# Redesigning a minibinder for a Neobacillus heavy-metal-associated domain protein

Target, possibly one domain of the full protein: METRVLSIKNMANQQDADKVLKAIEHVWGYTQAEIDLSKGQAKYSYDEKMASSQDFEQAILDLGYEIRTQEELE

Starting binder: SRREALARLIEILRRVIEAIEAGDAEEARRLIEEMRRVIDENGFEPPAAELPDTALEWADAKEAGDPDALRLKHQVQNALRALERMHAQ

Here is the predicted structure of the unmutated complex.
């Protein structure tokens, strides 16, 4: 099981957070997620035998958000 | 067997994707119903059990010119990749 953090630009309110969480929950392999609106971040966990981080990134990009991955935040 | 059922589901899903992308809505709907039968007969659970509805939603959105079709396509493609990973295990 892998855990990743994404920074999501323009996720400014609970409506945005709900959309992001819903998109993450539809990715096959999803196990858990938390949204931190104050930091503009999504923390999610998944089964790496079923999914990759790119699957989650695409789901959020499809909503029209701009993201920065955990590696980019370093 | 579970493995054979998984292979059958993957095969049908590939054909569903081809039919939807070709604009063959009648063939797509026929294949989606076949997929539903395979899921029911083999006792697949969520999320796989929901896949026929997602595929139908994509087919309908594409036919209607609904911009949500791209998101639904990506969901179906994600499901195919996950099934292929499970089958390769």
């Amino acid at each position: 099981m892998e855990t990743r953090v994404l920074s999501i630009k323009n996720m400014a309110n609970q409506q945005d957070a709900d959309k992001v969480l819903k998109a993450i929950e539809h990715v096959w392999g999803y196990t858990q997620a938390e949204i931190d609106l104050s930091k503009g971040q999504a923390k999610y966990s998944y089964d790496e035998k079923m999914a990759s981080s790119q699957d989650f990134e695409q789901a959020i990009l499809d909503l029209g958000y701009e993201i920065r991955t955990q590696e980019e935040l370093e | 067997s579970r493995r054979e059922a998984l292979a059958r589901l993957i095969e049908i899903l590939r054909r569903v994707i081809e039919a939807i992308e070709a604009g063959d809505a009648e063939e797509a709907r026929r294949l989606i119903e076949e997929m539903r039968r395979v899921i029911d007969e083999n006792g697949f659970e969520p999320p796989a059990a929901e896949l026929p509805d997602t595929a139908l939603e994509w087919a309908d959105a594409k036919e209607a010119g609904d911009p949500d079709a791209l998101r639904l396509k990506h969901q179906v493609q994600n499901a195919l990749r996950a099934l292929e990973r499970m089958h390769a295990q």

All structures and binding changes here were predicted by computer, not measured.

## R81M

R81, on the binder's fourth helix, formed a salt bridge with target D55. With R81M, predicted binding came out weaker than for the starting design, our baseline. The mutant could not be placed reliably on the target. Methionine has no charge, so losing the pairing with aspartate was the likely cost.

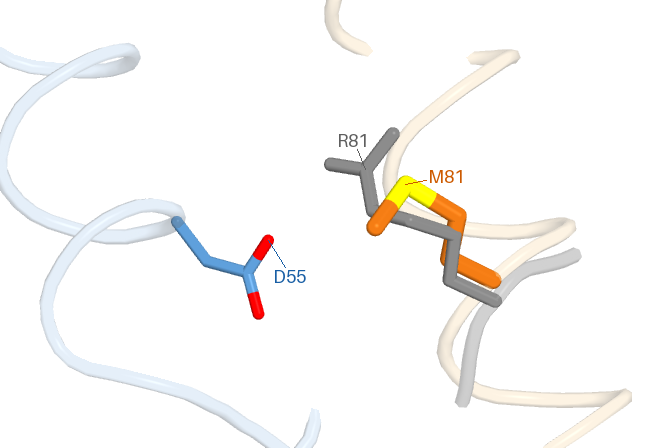
R81M beside target D55, with the old side chain in gray, the new one in orange and the target in blue. Dashes in these pictures mark polar contacts in a single prediction; some don't hold up in repeat predictions, and the text doesn't count them.

## A82M

The binder's next residue, A82, rested against target W28. On this prediction, A82M made binding much weaker, and no dependable pose emerged. Methionine often suits an aromatic neighbor, but here there was probably room for little more than alanine's methyl group.

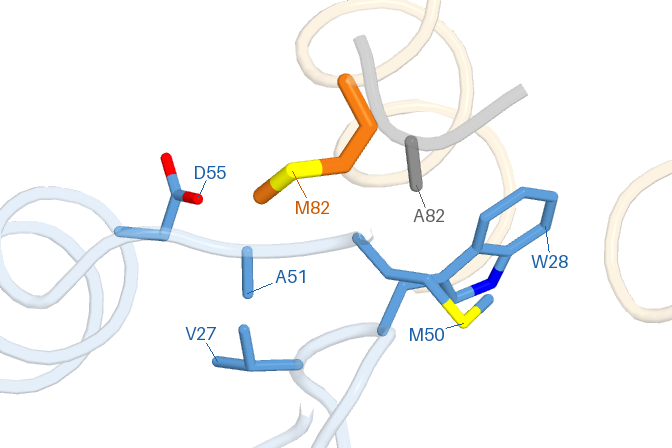
A82M with target V27, W28, M50, A51 and D55.

## N78A

Also on helix 4, binder N78 lay against target W28 and hydrogen-bonded to its backbone. The computed verdict on N78A was an improved binder, which became the baseline. Alanine gave up both contacts and only grazed target D55. It favors helices more than asparagine does, which may have outweighed the lost bond.

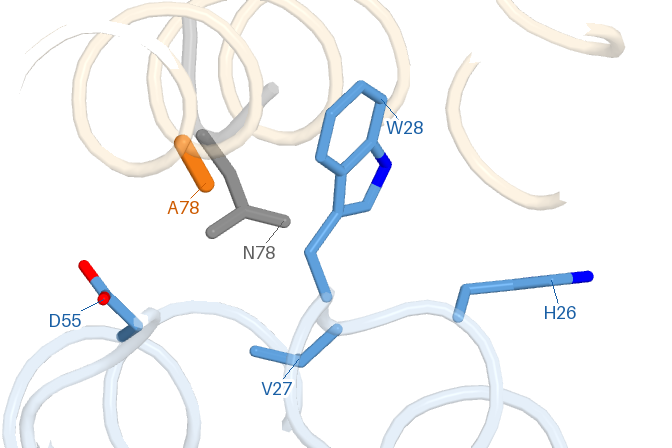
N78A with target H26, V27, W28 and D55.

## L70Y

Binder L70, on helix 4, had no lasting contact with the target. For L70Y, the predicted outcome was a large loss of affinity. Tyrosine made no steady contact either, so the interface offered no explanation. The bulky ring may have disturbed the binder's own packing.

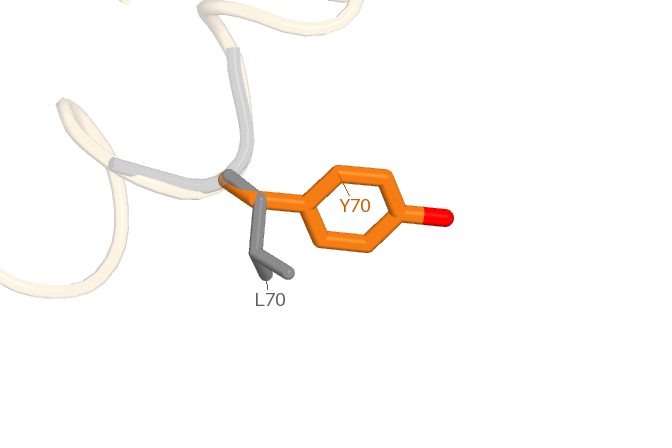
L70Y, with no target residue near enough to draw.

## L70V/A79M/R81I

Of these three helix 4 residues, L70 made no steady contact, A79 touched target W28 and R81 paired with target D55. Under the triple swap, the modelled interaction was strongly disfavored, and the pose was uncertain. Losing the salt bridge or crowding the tryptophan could have contributed, but the swaps' effects could not be separated.

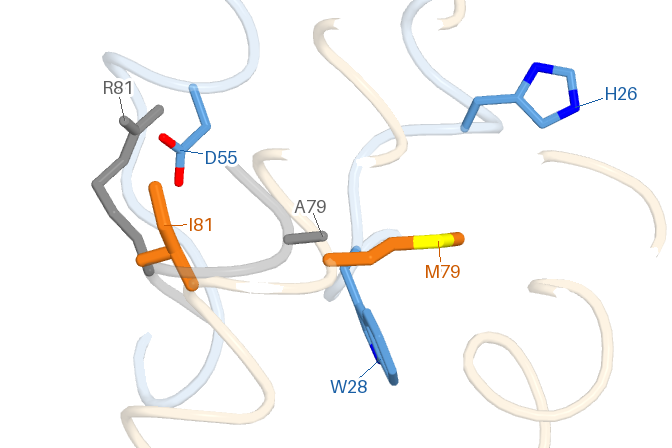
A79M and R81I with target H26, W28 and D55.

## A48N/R85I/Q89R

Binder A48, on helix 3, touched target W28, and the terminal Q89 touched target K49. R85, on helix 4, lay along target K49, M50 and A51, hydrogen-bonding to the M50 backbone and forming a salt bridge with D55.

Introducing A48N/R85I/Q89R brought a steep decline in predicted binding, with no trustworthy pose. Isoleucine cannot make arginine's polar bonds, asparagine put a polar group by the tryptophan, and the new arginine could have repelled the target's lysine. Any of these might have mattered.

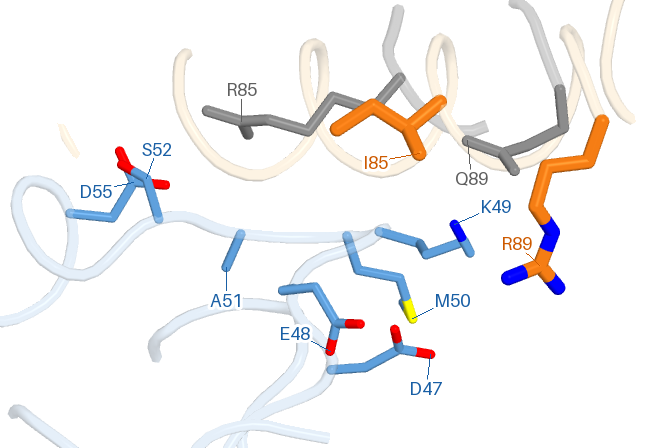
R85I and Q89R with target D47 through S52, and D55.

## H87L

H87, late in the binder's helix 4, made no persistent target contact. With H87L, computed binding came out about equal to the baseline, and the swap was not kept. Leucine did not engage the target either, which probably explains the indifference.

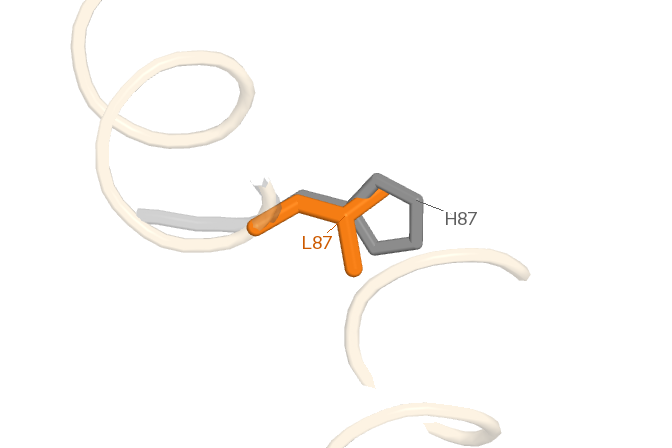
H87L, with no target residue in drawing range.

## L83T

Binder L83, on helix 4, sat against target W28. The prediction was that L83T would weaken binding. Threonine only brushed the tryptophan, while binder M86 picked up a contact with it. That apparently did not make up for leucine's larger nonpolar surface.

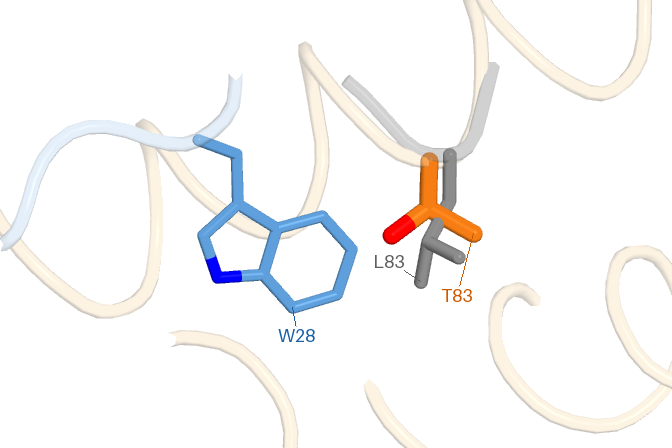
L83T beside target W28.

## L51H/A82L/L83E

L51 on the binder's helix 3, and A82 and L83 on helix 4, all pressed against target W28. The computed verdict on this mutant was a badly impaired binder, without a credible pose. Together, the swaps added polarity, bulk and charge around the tryptophan, plausibly spoiling its nonpolar pocket.

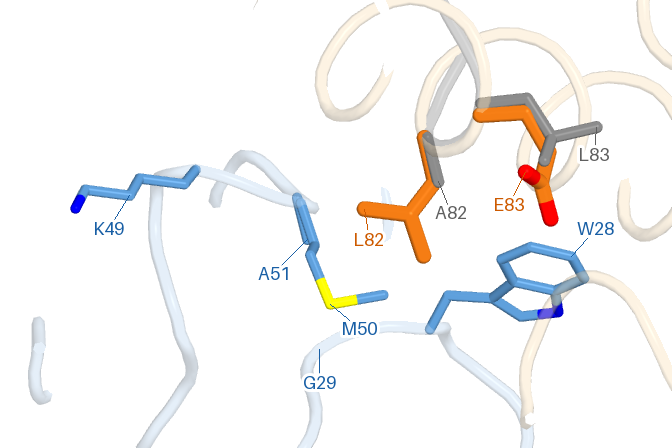
A82L and L83E laid onto the earlier design's pose, with target W28, G29, K49, M50 and A51.

## V38F/E50D/E84Q

Binder V38, E50 and E84, on helices 2, 3 and 4 respectively, had no steady target contacts. The predicted outcome of swapping all three was a gain of affinity, and they joined N78A in the baseline.

The new residues made no steady contacts either, so the cause was unclear. Phenylalanine might have improved internal packing, or shedding a negative charge might have suited the acidic target. No one swap could take the credit.

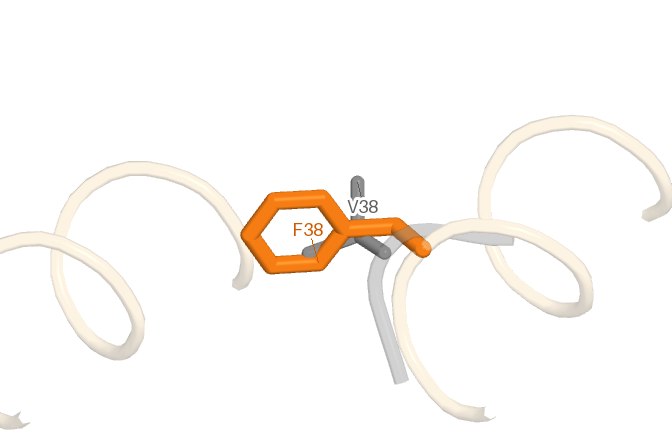
V38F, with no target residue close enough to show.

## R85H

Binder R85 still spanned target K49 to A51, with its bonds to the M50 backbone and D55. Under R85H, the predicted interaction was heavily disfavored. Histidine still touched K49 and M50, but lost A51, the hydrogen bond and the salt bridge. Shorter and mostly neutral, it probably lacked the reach and charge this spot needed.

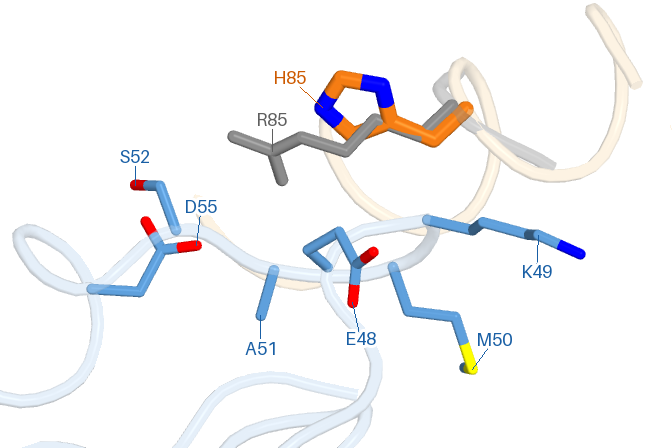
R85H with target E48 through S52, and D55.

## P47T/A48I/H74D

The binder's P47 and A48, on helix 3, leaned on target W28. H74, on helix 4, touched target Q58 and D62 and hydrogen-bonded to the latter. Introducing these swaps gave a sharp drop in predicted binding and left the pose unresolved. Aspartate facing D62 could have been repelled, and branched side chains may have fitted poorly by W28, though no swap was tested alone.

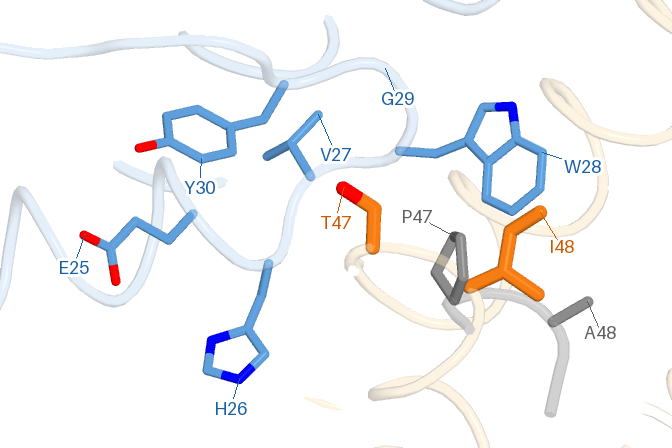
P47T and A48I with target E25 through Y30, including W28.

## L51Q/R71N/H74Y

Binder L51 touched target W28, while R71 and H74 on helix 4 both met target D62, with H74 also reaching Q58. With this mutant, modelled binding came out far weaker than the baseline, and no convincing pose was found. It altered both the tryptophan pocket and the residues facing D62, so the loss could have arisen at either site.

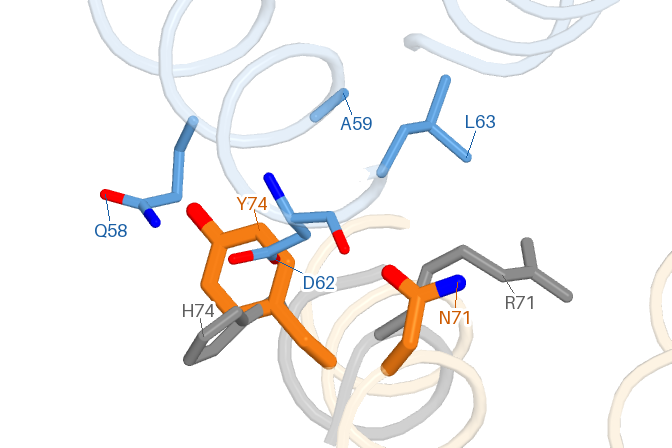
H74Y and R71N with target Q58, A59, D62 and L63.

## A82Y

Binder A82 still had its methyl group against target W28. On this prediction, A82Y made binding far weaker, with no reliable placement on the target. Tyrosine can stack with tryptophan given space, but this result, like those with methionine and leucine, suggested that there was little to spare.

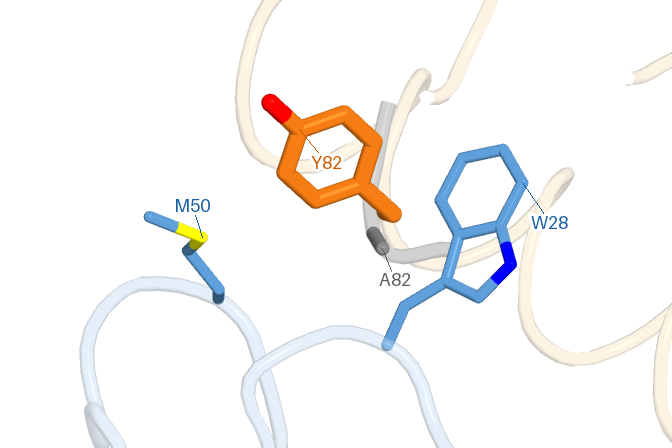
A82Y with target W28 and M50.

## R71Q

Binder R71 rested on target D62 without a steady salt bridge. The predicted verdict on R71Q was an impaired binder. Glutamine kept the contact, so the likely loss was the general attraction between a positive side chain and the nearby acid.

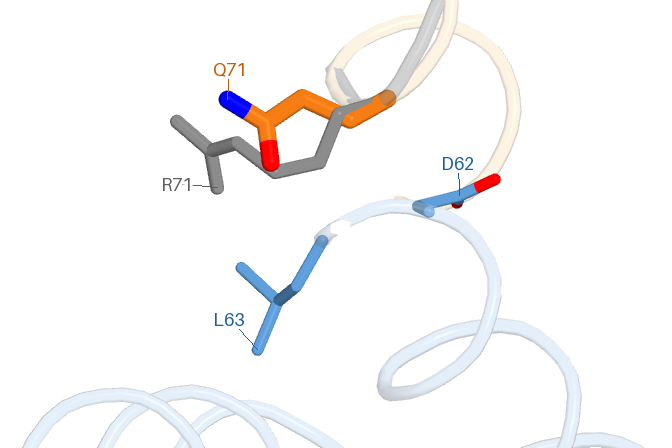
R71Q with target D62 and L63.

## A78Q

A78, carried forward from the earlier swap, only skimmed target D55. For A78Q, the predicted outcome was a gain of affinity, and the swap was kept.

Glutamine settled against target V27, W28 and D55, hydrogen-bonding to both the W28 backbone and D55. One methylene longer than the original asparagine and more comfortable in a helix, it plausibly combined much of alanine's advantage with better polar reach.

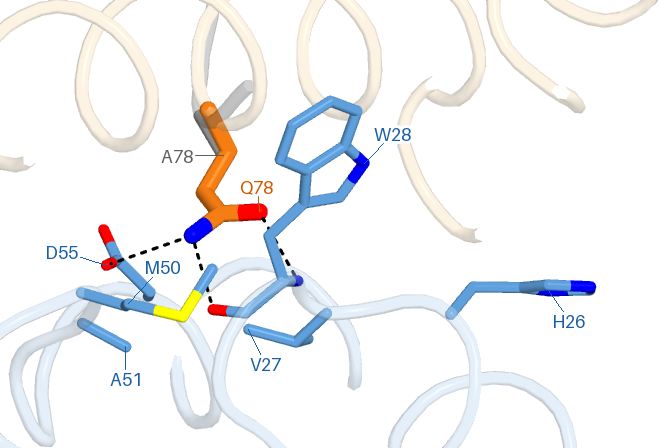
A78Q with target H26, V27, W28, M50, A51 and D55.

## What the predictions favor

The best design carried V38F/E50D/N78Q/E84Q. It had a confidently modelled interface and was predicted to bind far better than the start.

Final binder: SRREALARLIEILRRVIEAIEAGDAEEARRLIEEMRRFIDENGFEPPAADLPDTALEWADAKEAGDPDALRLKHQVQQALRALQRMHAQ

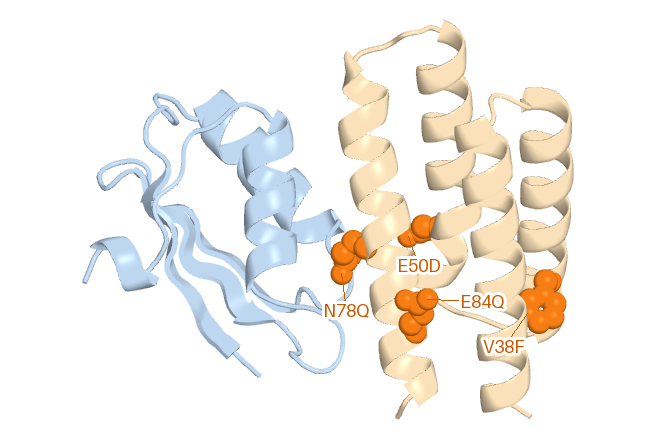
The final complex, with the target in pale blue, the binder in pale orange and side chains that differ from the start as orange spheres.

The predictions favor a snug, nonpolar pocket for target W28, built from binder P47, A48, L51, A79, A82 and L83. Position 82, which also touched target M50 in the final design, did best small, and position 83 preferred leucine to threonine.

Around that pocket, they favor polar side chains matched to the target's acids. On the binder, that means glutamine at 78 to bridge the W28 backbone and D55, arginine at 81 for D55, and arginine at 71 and histidine at 74 facing D62, although H74 was only changed in combination.

Binder R85, M86 and Q89 covered the target's K49 to A51 loop. Arginine was strongly preferred to histidine at 85, though its hydrogen bond and salt bridge were absent from the final model.

The computed results argue against bulk at binder position 82, polar replacements in the W28 pocket and removing the arginines at 71, 81 or 85. They also warn against assuming that residues without target contacts are free to change: position 87 tolerated leucine, but tyrosine at 70 was costly.